The target is a DUF7832 domain-containing protein from Gammaproteobacteria.

Target sequence: MMSEVYATVQFGREQDNTQLLGVIVAFLASRDLLDNVLVARHGSAVARLKMQDLKGAEFLTTVLDGELCAEHCNDLGRAFCKANLQGEAGAELAAMVADSQVQDWQLFDELLPKMSQSLRALAAPKRGLKQLAAKVLQFPTRKR

Starting minibinder sequence: MKKKIRYLFREIFREKLLPVYRKERARLERETGGGDKELENRFDKFFVAIFEFYRELIDELFQ

Predicted structure:
Amino acid sequence: MMSEVYATVQFGREQDNTQLLGVIVAFLASRDLLDNVLVARHGSAVARLKMQDLKGAEFLTTVLDGELCAEHCNDLGRAFCKANLQGEAGAELAAMVADSQVQDWQLFDELLPKMSQSLRALAAPKRGLKQLAAKVLQFPTRKR
Amino acid sequence: MKKKIRYLFREIFREKLLPVYRKERARLERETGGGDKELENRFDKFFVAIFEFYRELIDELFQ
């Protein structure tokens, strides 16, 4: 069974979706919504994206080969993509991007509250700054 | 003001820490010949954790 394609990169003045998709992919990375195998395979690129050293559009085109698919996401990421790339919520985000005067990480900051709210509605988000600080200060343990 | 200060601190991280990450990550790859993926992953996670902590601390201080 083929993996569902949520969006394909399109270039051009009338149909350019690179900014919207780049912001979505950057959000997926920042909230750990990407598939674990993908993250392990592309560790440096994912790290750079999380640290805003790589733009989401660059990650999308170079790492994901221009397509954002269900196989790139974990379960929660799949739900997020369906909610925010399809239907009414997707149209709202696309309209915000079309109306925006900024790109890349400034655009990410503009869309972040709405994306975060959407994710909270789909899942139990992390409880606060203390929980995030504890996560950051703990050394991750990983099995091979 | 909060948004401007957040951008300023993000710019400092970009200018000061990211070049170190890029340089030392490339050195790690050369010295191991790209053959130690676990070490690469731990190195990447360390810098990401610093970035995330730095952002969260700044947000807390400048709310």
């Amino acid at each position: 069974m083929m993996s569902e394609v949520y969006a394909t990169v399109q270039f051009g003045r009338e149909q350019d979706n690179t900014q919207l998709l780049g912001v979505i992919v950057a959000f997926l990375a920042s909230r750990d919504l990407l598939d674990n195998v993908l993250v392990a395979r592309h560790g440096s690129a994912v790290a750079r994206l999380k640290m805003q050293d790589l733009k989401g559009a660059e990650f999308l085109t170079t790492v994901l080969d221009g397509e954002l698919c269900a196989e790139h996401c974990n379960d929660l990421g799949r739900a997020f993509c369906k909610a925010n790339l399809q239907g009414e919520a997707g149209a709202e985000l696309a309209a915000m991007v079309a109306d925006s005067q900024v790109q890349d990480w400034q655009l990410f900051d503009e869309l972040l509250p709405k994306m975060s709210q959407s994710l909270r509605a789909l899942a139990a988000p992390k409880r606060g700054l203390k929980q995030l600080a504890a996560k950051v200060l703990q050394f991750p343990t990983r099995k091979r | 003001m909060k948004k401007k200060i957040r951008y300023l601190f993000r710019e400092i991280f970009r200018e000061k820490l990211l070049p170190v990450y890029r340089k030392e990550r490339a050195r790690l790859e050369r010295e191991t010949g790209g053959g130690d993926k676990e070490l690469e992953n731990r190195f990447d996670k360390f810098f990401v954790a610093i970035f995330e902590f730095y952002r969260e601390l700044i947000d807390e201080l400048f709310q």

Every structure and mutation effect described here is inferred from computational prediction, not measured.

What does Y7F+L39A+Y54G do to affinity for the target? It is predicted to raise it greatly. None of these binder positions touches the target steadily, before or after. The binder shifts, however, so that its R10 packs against target W105 and its R55 forms a salt bridge with target D109. The benefit may be indirect, and no single mutation can claim it. This variant becomes the parent, the best design so far, on which further mutations are made and against which they are judged.

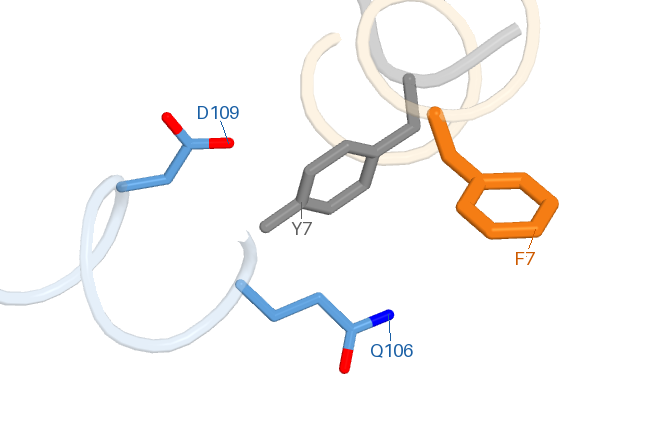
Y7F near target Q106 and D109, with the old side chain in gray, the new one in orange and target residues in blue. The close-ups each come from a single predicted structure, whose polar contacts are dashed; the text counts only contacts that most of the models share.

Does R6M strengthen the binder's hold on the target? No, predicted binding stays roughly where it was. R6 only grazes target D109, and methionine makes no steady contact, so this charge seems dispensable. The binder's R10 and R55 lose their newly gained contacts at no evident cost. The parent stays.

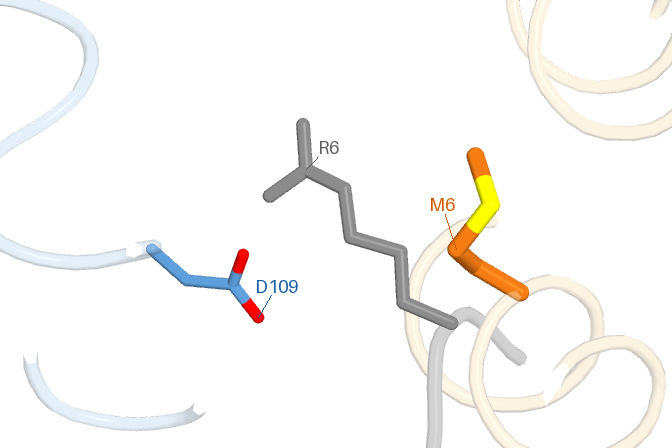
R6M near target D109.

Is F7Y+D44E+V48Y a good or a bad idea for binding? A bad one, as predicted affinity drops. On the second helix, Y48 hydrogen-bonds to the backbone of target S30 but gives up valine's contact with target A47, which E44 still touches as D44 did. The binder moves, bringing Y7 against target D109 and E110 and adding hydrogen bonds to target Q106 and Q52. Meanwhile its R10, F13 and F51 lose packing on target W105, M51 and K50, respectively. The new bonds may not repay the lost packing.

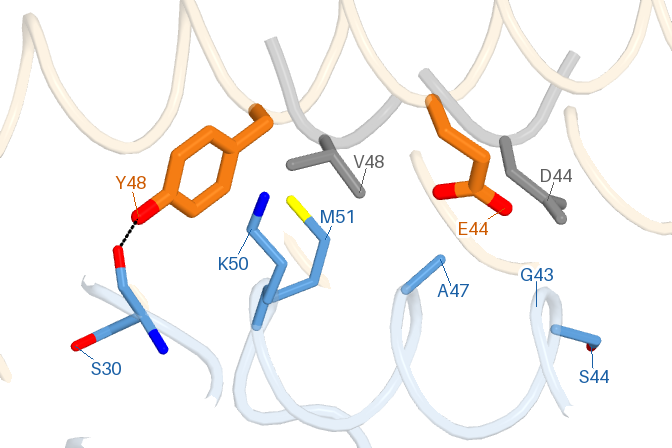
V48Y and D44E with target S30, S44, A47, K50 and M51.

How would you describe the impact of Y21H+R22L+E52S on binding? Strongly negative, the prediction says, with no reliable placement of the binder. In the parent, Y21 on the first helix packs against target M51, R22 pairs with target D53, and E52 only brushes the target. Shrinking the aromatic ring and removing the polar partner of D53 are both plausible causes.

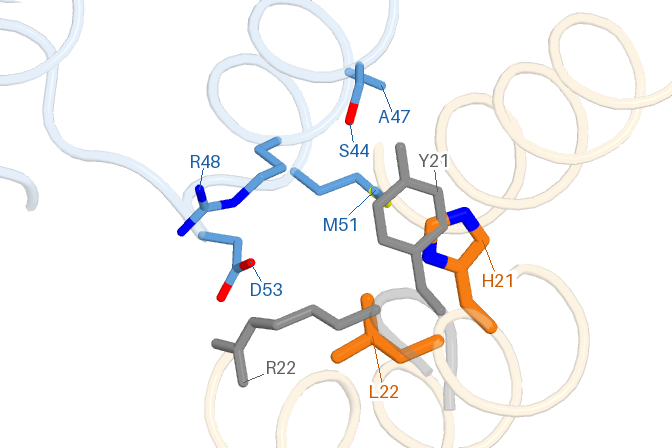
Y21H and R22L with target R48, M51 and D53.

What happens to affinity with R42D+V48I+F51R? It is predicted to fall sharply, and the binding position becomes uncertain. R42 hardly reaches the target's tail, whereas V48 and F51 together cover target A47, K50, M51 and Q52. Arginine at position 51 would replace a hydrophobic ring with a positive charge beside target K50, a likely problem, though it is not tested alone.

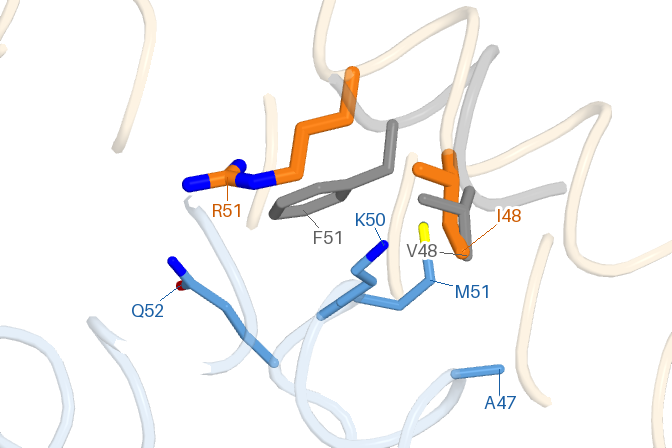
V48I and F51R with target A47, K50, M51 and Q52.

Does R10H+D44E+A49M tighten the interaction? No, modelled binding gets much weaker, and the binder shifts. R10 hydrogen-bonds to target Q52 and packs on both Q52 and W105, while the shorter histidine only skims target M51 and Q52. E44 adds a hydrogen bond to the backbone of target S44, and position 49 remains out of contact. Losing arginine's reach looks the likeliest explanation.

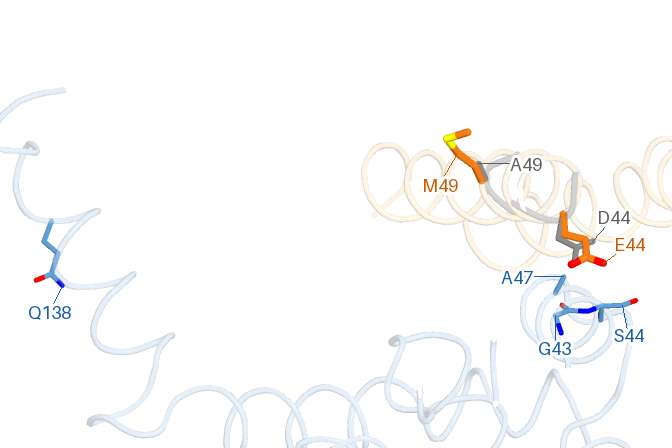
D44E and A49M with target S44, A47 and Q138.

Is R22H a good or a bad idea for binding? A good one, since predicted affinity rises. R22 forms a salt bridge with target D53 but also lies close to the like charge of target R48. Histidine, mostly neutral, hydrogen-bonds to D53 and packs against R48, so it probably relieves repulsion while keeping a polar link. This variant is the new parent.

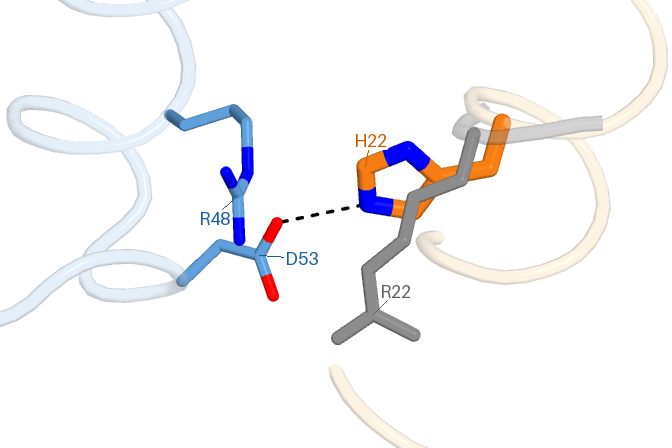
R22H with target R48 and D53.

What impact does L17H+L18K+F43L have on binding? A positive one, according to the prediction. On the first helix, H17 reaches target M51, which L17 did not. K18 gives up leucine's contact with M51 but stays against target D53, whose negative charge may suit lysine. Position 43 makes no steady contact either way. As the binder shifts, F7 settles on target D109 and E110 and R14 hydrogen-bonds to target Q52, while R10, F13 and H22 lose packing on target W105, M51 and R48, respectively. The three mutations share the credit and carry forward in the new parent.

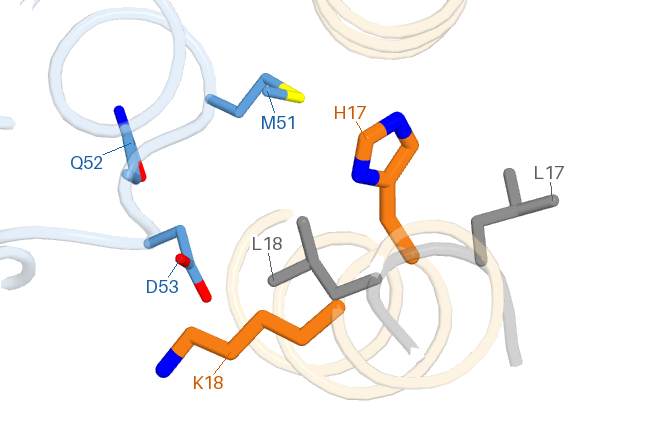
L18K and L17H with target M51, Q52 and D53.

What does I5E+F9V+R10L do to affinity? It is predicted to reduce it greatly. R10 now forms a salt bridge with target D109, which uncharged leucine scarcely touches. Positions 5 and 9 have no steady target contact, but replacing their large hydrophobic side chains may unsettle the binder itself. New packing by binder F7 on target Q106 and binder F47 on target M51 does not compensate.

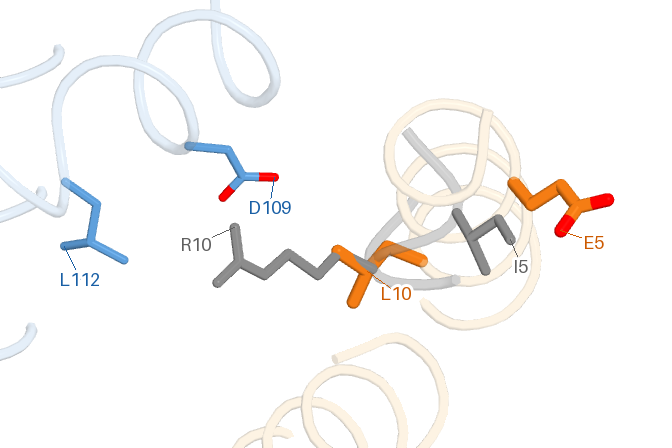
R10L and I5E with target D109 and L112.

Does R42A strengthen binding? No, computed binding is about the same. Neither side chain has steady contact with the target from this spot on the second helix, and new packing of binder F47 on target M51 brings no clear benefit. The parent is kept.

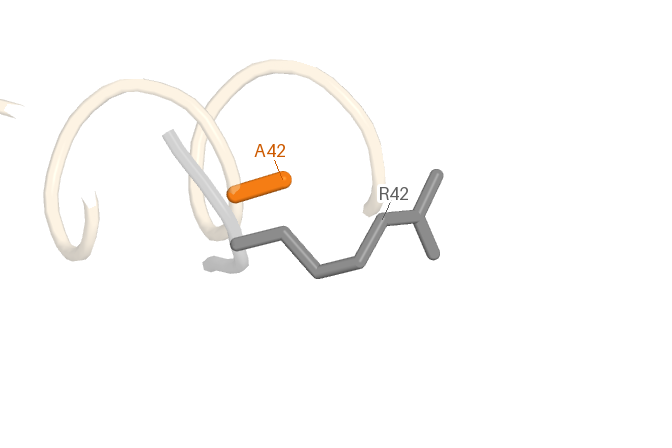
R42A, with no target residue close enough to be drawn.

Is K4Q a good or a bad idea for binding? A bad one, as predicted affinity plunges. The mutation removes a positive charge near the start of the first helix, but neither lysine nor glutamine touches the target steadily. The contacts do not explain this result.

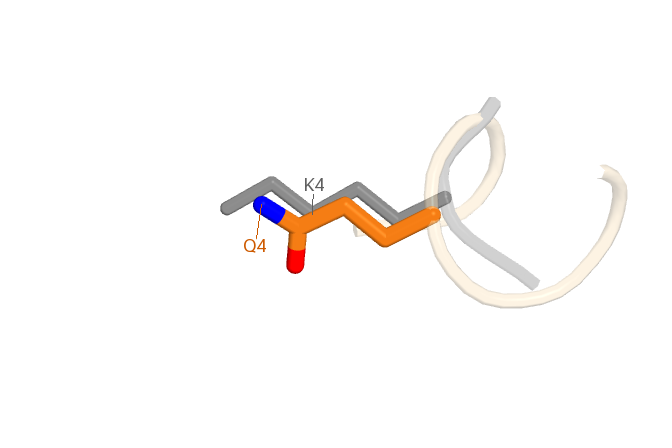
K4Q, with no target residue near enough to appear.

How would you describe the impact of V20S? Very negative in the prediction, which no longer settles on a bound arrangement. V20 has no steady target contact, but it sits next to binder Y21, which packs on target M51. A small polar serine may weaken the hydrophobic support for this part of the helix.

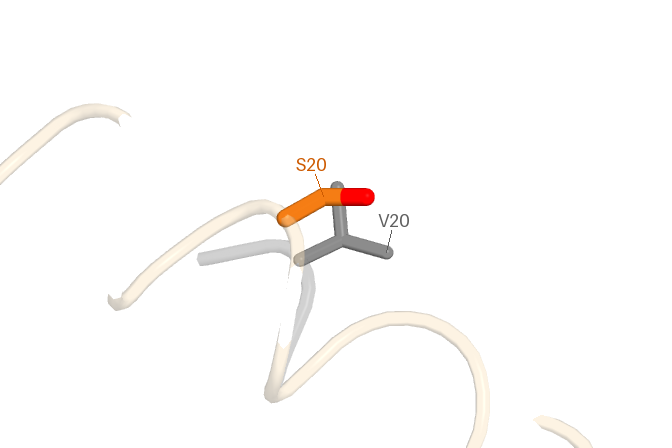
V20S laid onto the parent's pose, with no target residue close enough to be drawn.

How does affinity respond to R14I+Y21W+V48A? It is predicted to drop steeply, leaving the binder without a dependable position. Three contacting residues change at once. Isoleucine cannot make R14's side-chain hydrogen bond to target Q52 and may not reach target W105. Tryptophan may be too bulky for Y21's place on target M51, and alanine offers less surface than V48 to target A47, K50 and M51. Any of these could contribute.

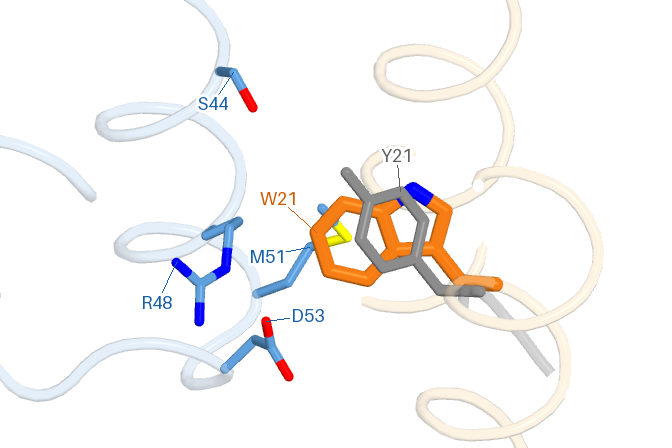
Y21W laid onto the parent's pose, with target S44, R48, M51 and D53.

Does D44Y+F47L+F51I improve the binder's grip? No, predicted binding is far weaker, and no trustworthy complex emerges. In the parent's second helix, D44 rests on target A47, F47 grazes target M51, and F51 lies across target K50, M51 and Q52. Tyrosine may crowd the first site, while leucine and isoleucine lack the broad, flat rings they replace.

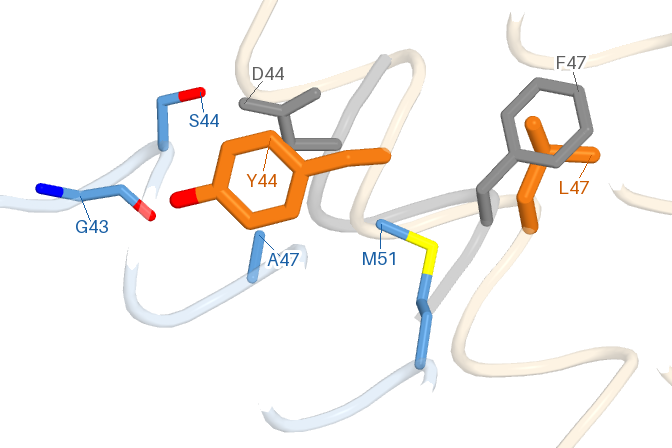
D44Y and F47L laid onto the parent's pose, with target S44, A47 and M51.

Is R10F+K18Q+Y21F a good or a bad idea for binding? A bad one, with a large fall in modelled affinity. F21 still packs on target M51, and Q18 stays against target D53 while adding a hydrogen bond to the backbone of target Q52. F10 packs on Q52 but cannot form R10's salt bridge with target D109, and binder R14 comes away from target W105. Removing two positive charges beside acidic target residues may outweigh the gains.

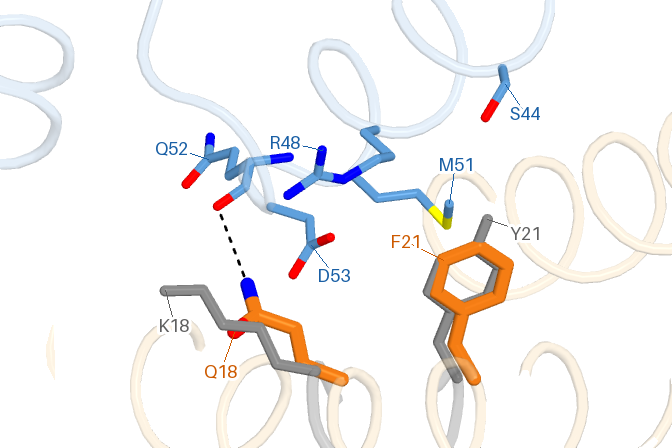
Y21F and K18Q with target M51, Q52 and D53.

What is the impact of Y21V+D44E+R55K on binding? Heavily negative, by prediction, and the binder cannot be placed with confidence. Valine is much smaller than the Y21 ring that meets target M51. The other mutations preserve charge but alter reach, where D44 touches target A47 and R55 pairs with target D109. Lost aromatic packing is a reasonable suspect, though not an isolated one.

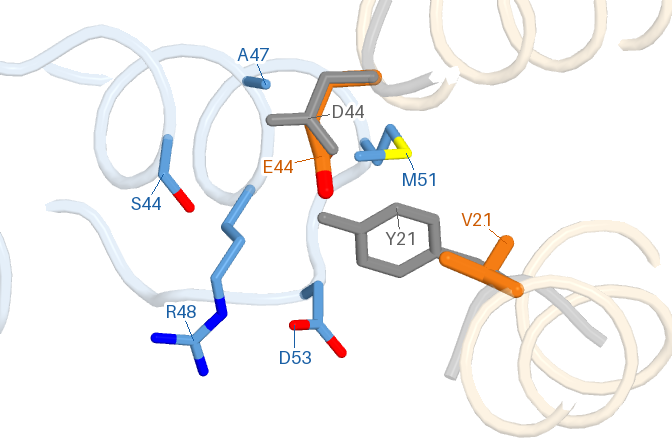
D44E and Y21V laid onto the parent's pose, with target S44, A47, M51 and D53.

What does R10F+R14K+F47L do to affinity? It is predicted to lower it drastically, with no well-defined binding mode. F10 removes the charge that pairs with target D109, and L47 trims a side chain that only just meets target M51. K14 stays positive but lacks arginine's flat guanidinium group, which may matter for packing on target W105 and hydrogen-bonding to target Q52.

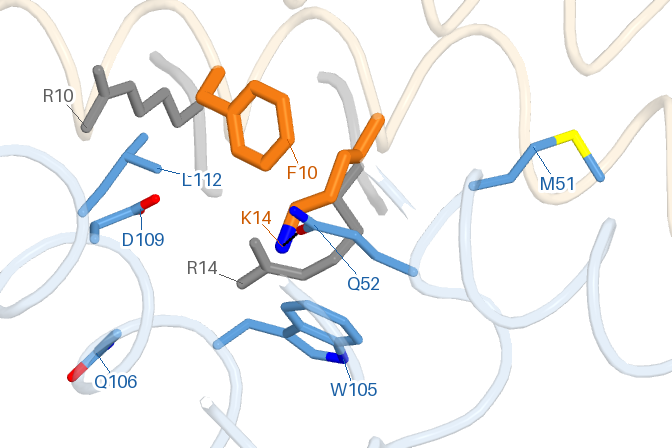
R14K and R10F with target Q52, W105 and D109.

Does F7Y+K18L+G54Y strengthen the hold on the target? No, binding is expected to weaken greatly. These mutations restore three starting residues. Y7 merely brushes target Q106, where F7 packed on target D109 and E110. L18 touches target M51 as well as D53, and position 54 remains out of contact. The binder shifts, with R10 taking over target Q52 and W105 from R14 and F13 returning to target M51. The parent's arrangement appears preferable, though the responsible mutation is unclear.

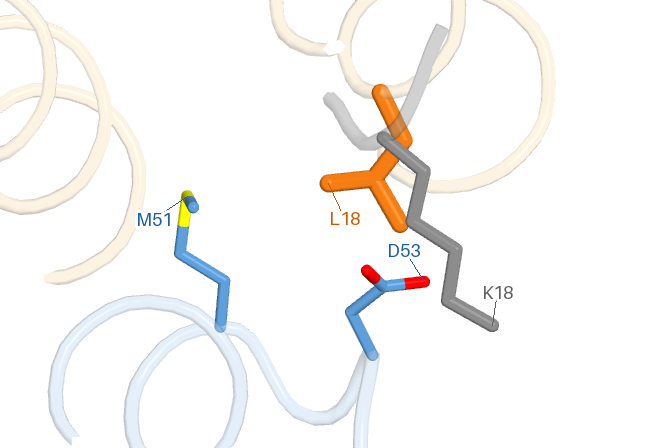
K18L with target M51 and D53, the parent laid onto the new pose.

Is R10L a good or a bad idea for binding? A bad one, because predicted affinity falls. Leucine packs against target D109 but cannot replace the salt bridge, which points to the value of arginine's charge. The loss is milder than with I5E+F9V+R10L, suggesting that I5E, F9V or both add harm of their own.

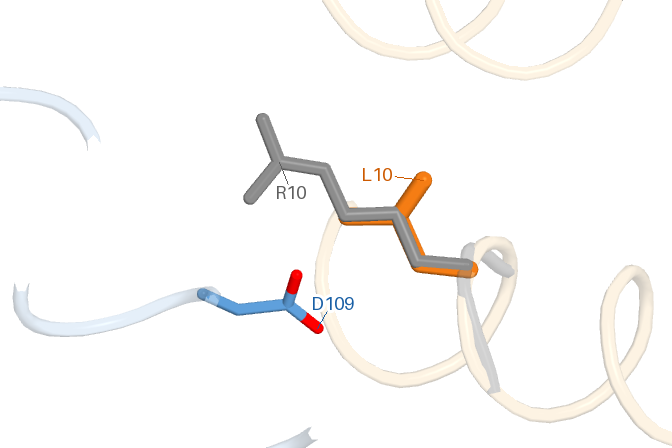
R10L with target D109, the parent laid onto the new pose.

The best design overall is therefore the last parent, carrying Y7F+L17H+L18K+R22H+L39A+F43L+Y54G. Its interface is modelled with confidence, and it is predicted to bind far better than the starting binder.

Final sequence: MKKKIRFLFREIFREKHKPVYHKERARLERETGGGDKEAENRLDKFFVAIFEFGRELIDELFQ

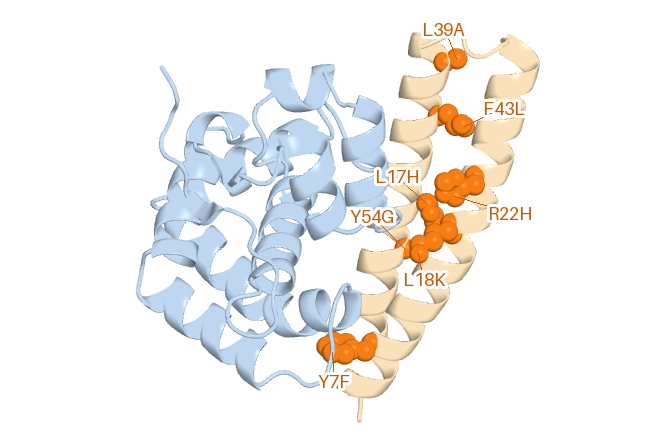
The final complex, with the target in pale blue, the binder in pale orange and side chains that differ from the start as orange spheres.

The predictions favor a binder that surrounds target M51 with rings and hydrophobic side chains: H17 and Y21 from the first helix, and V48 and F51 from the second, with D44 resting on nearby target A47. Target D109 suits arginines at binder positions 10 and 55, with F7 packed alongside. Binder R14 spans target Q52 and W105, and binder E11 hydrogen-bonds to target Q106. Near target D53, the predictions favor lysine at position 18 and a mostly neutral hydrogen-bonding histidine at position 22, where arginine faces target R48.

Single mutations argue against replacing binder R10 with leucine, K4 with glutamine or V20 with serine, even though the last two make no steady target contact. Changing binder R14, Y21, V48 or F51 also looks risky, although that evidence comes only from combined mutations. Binder positions 6 and 42 tolerate the uncharged replacements tried, with no predicted gain.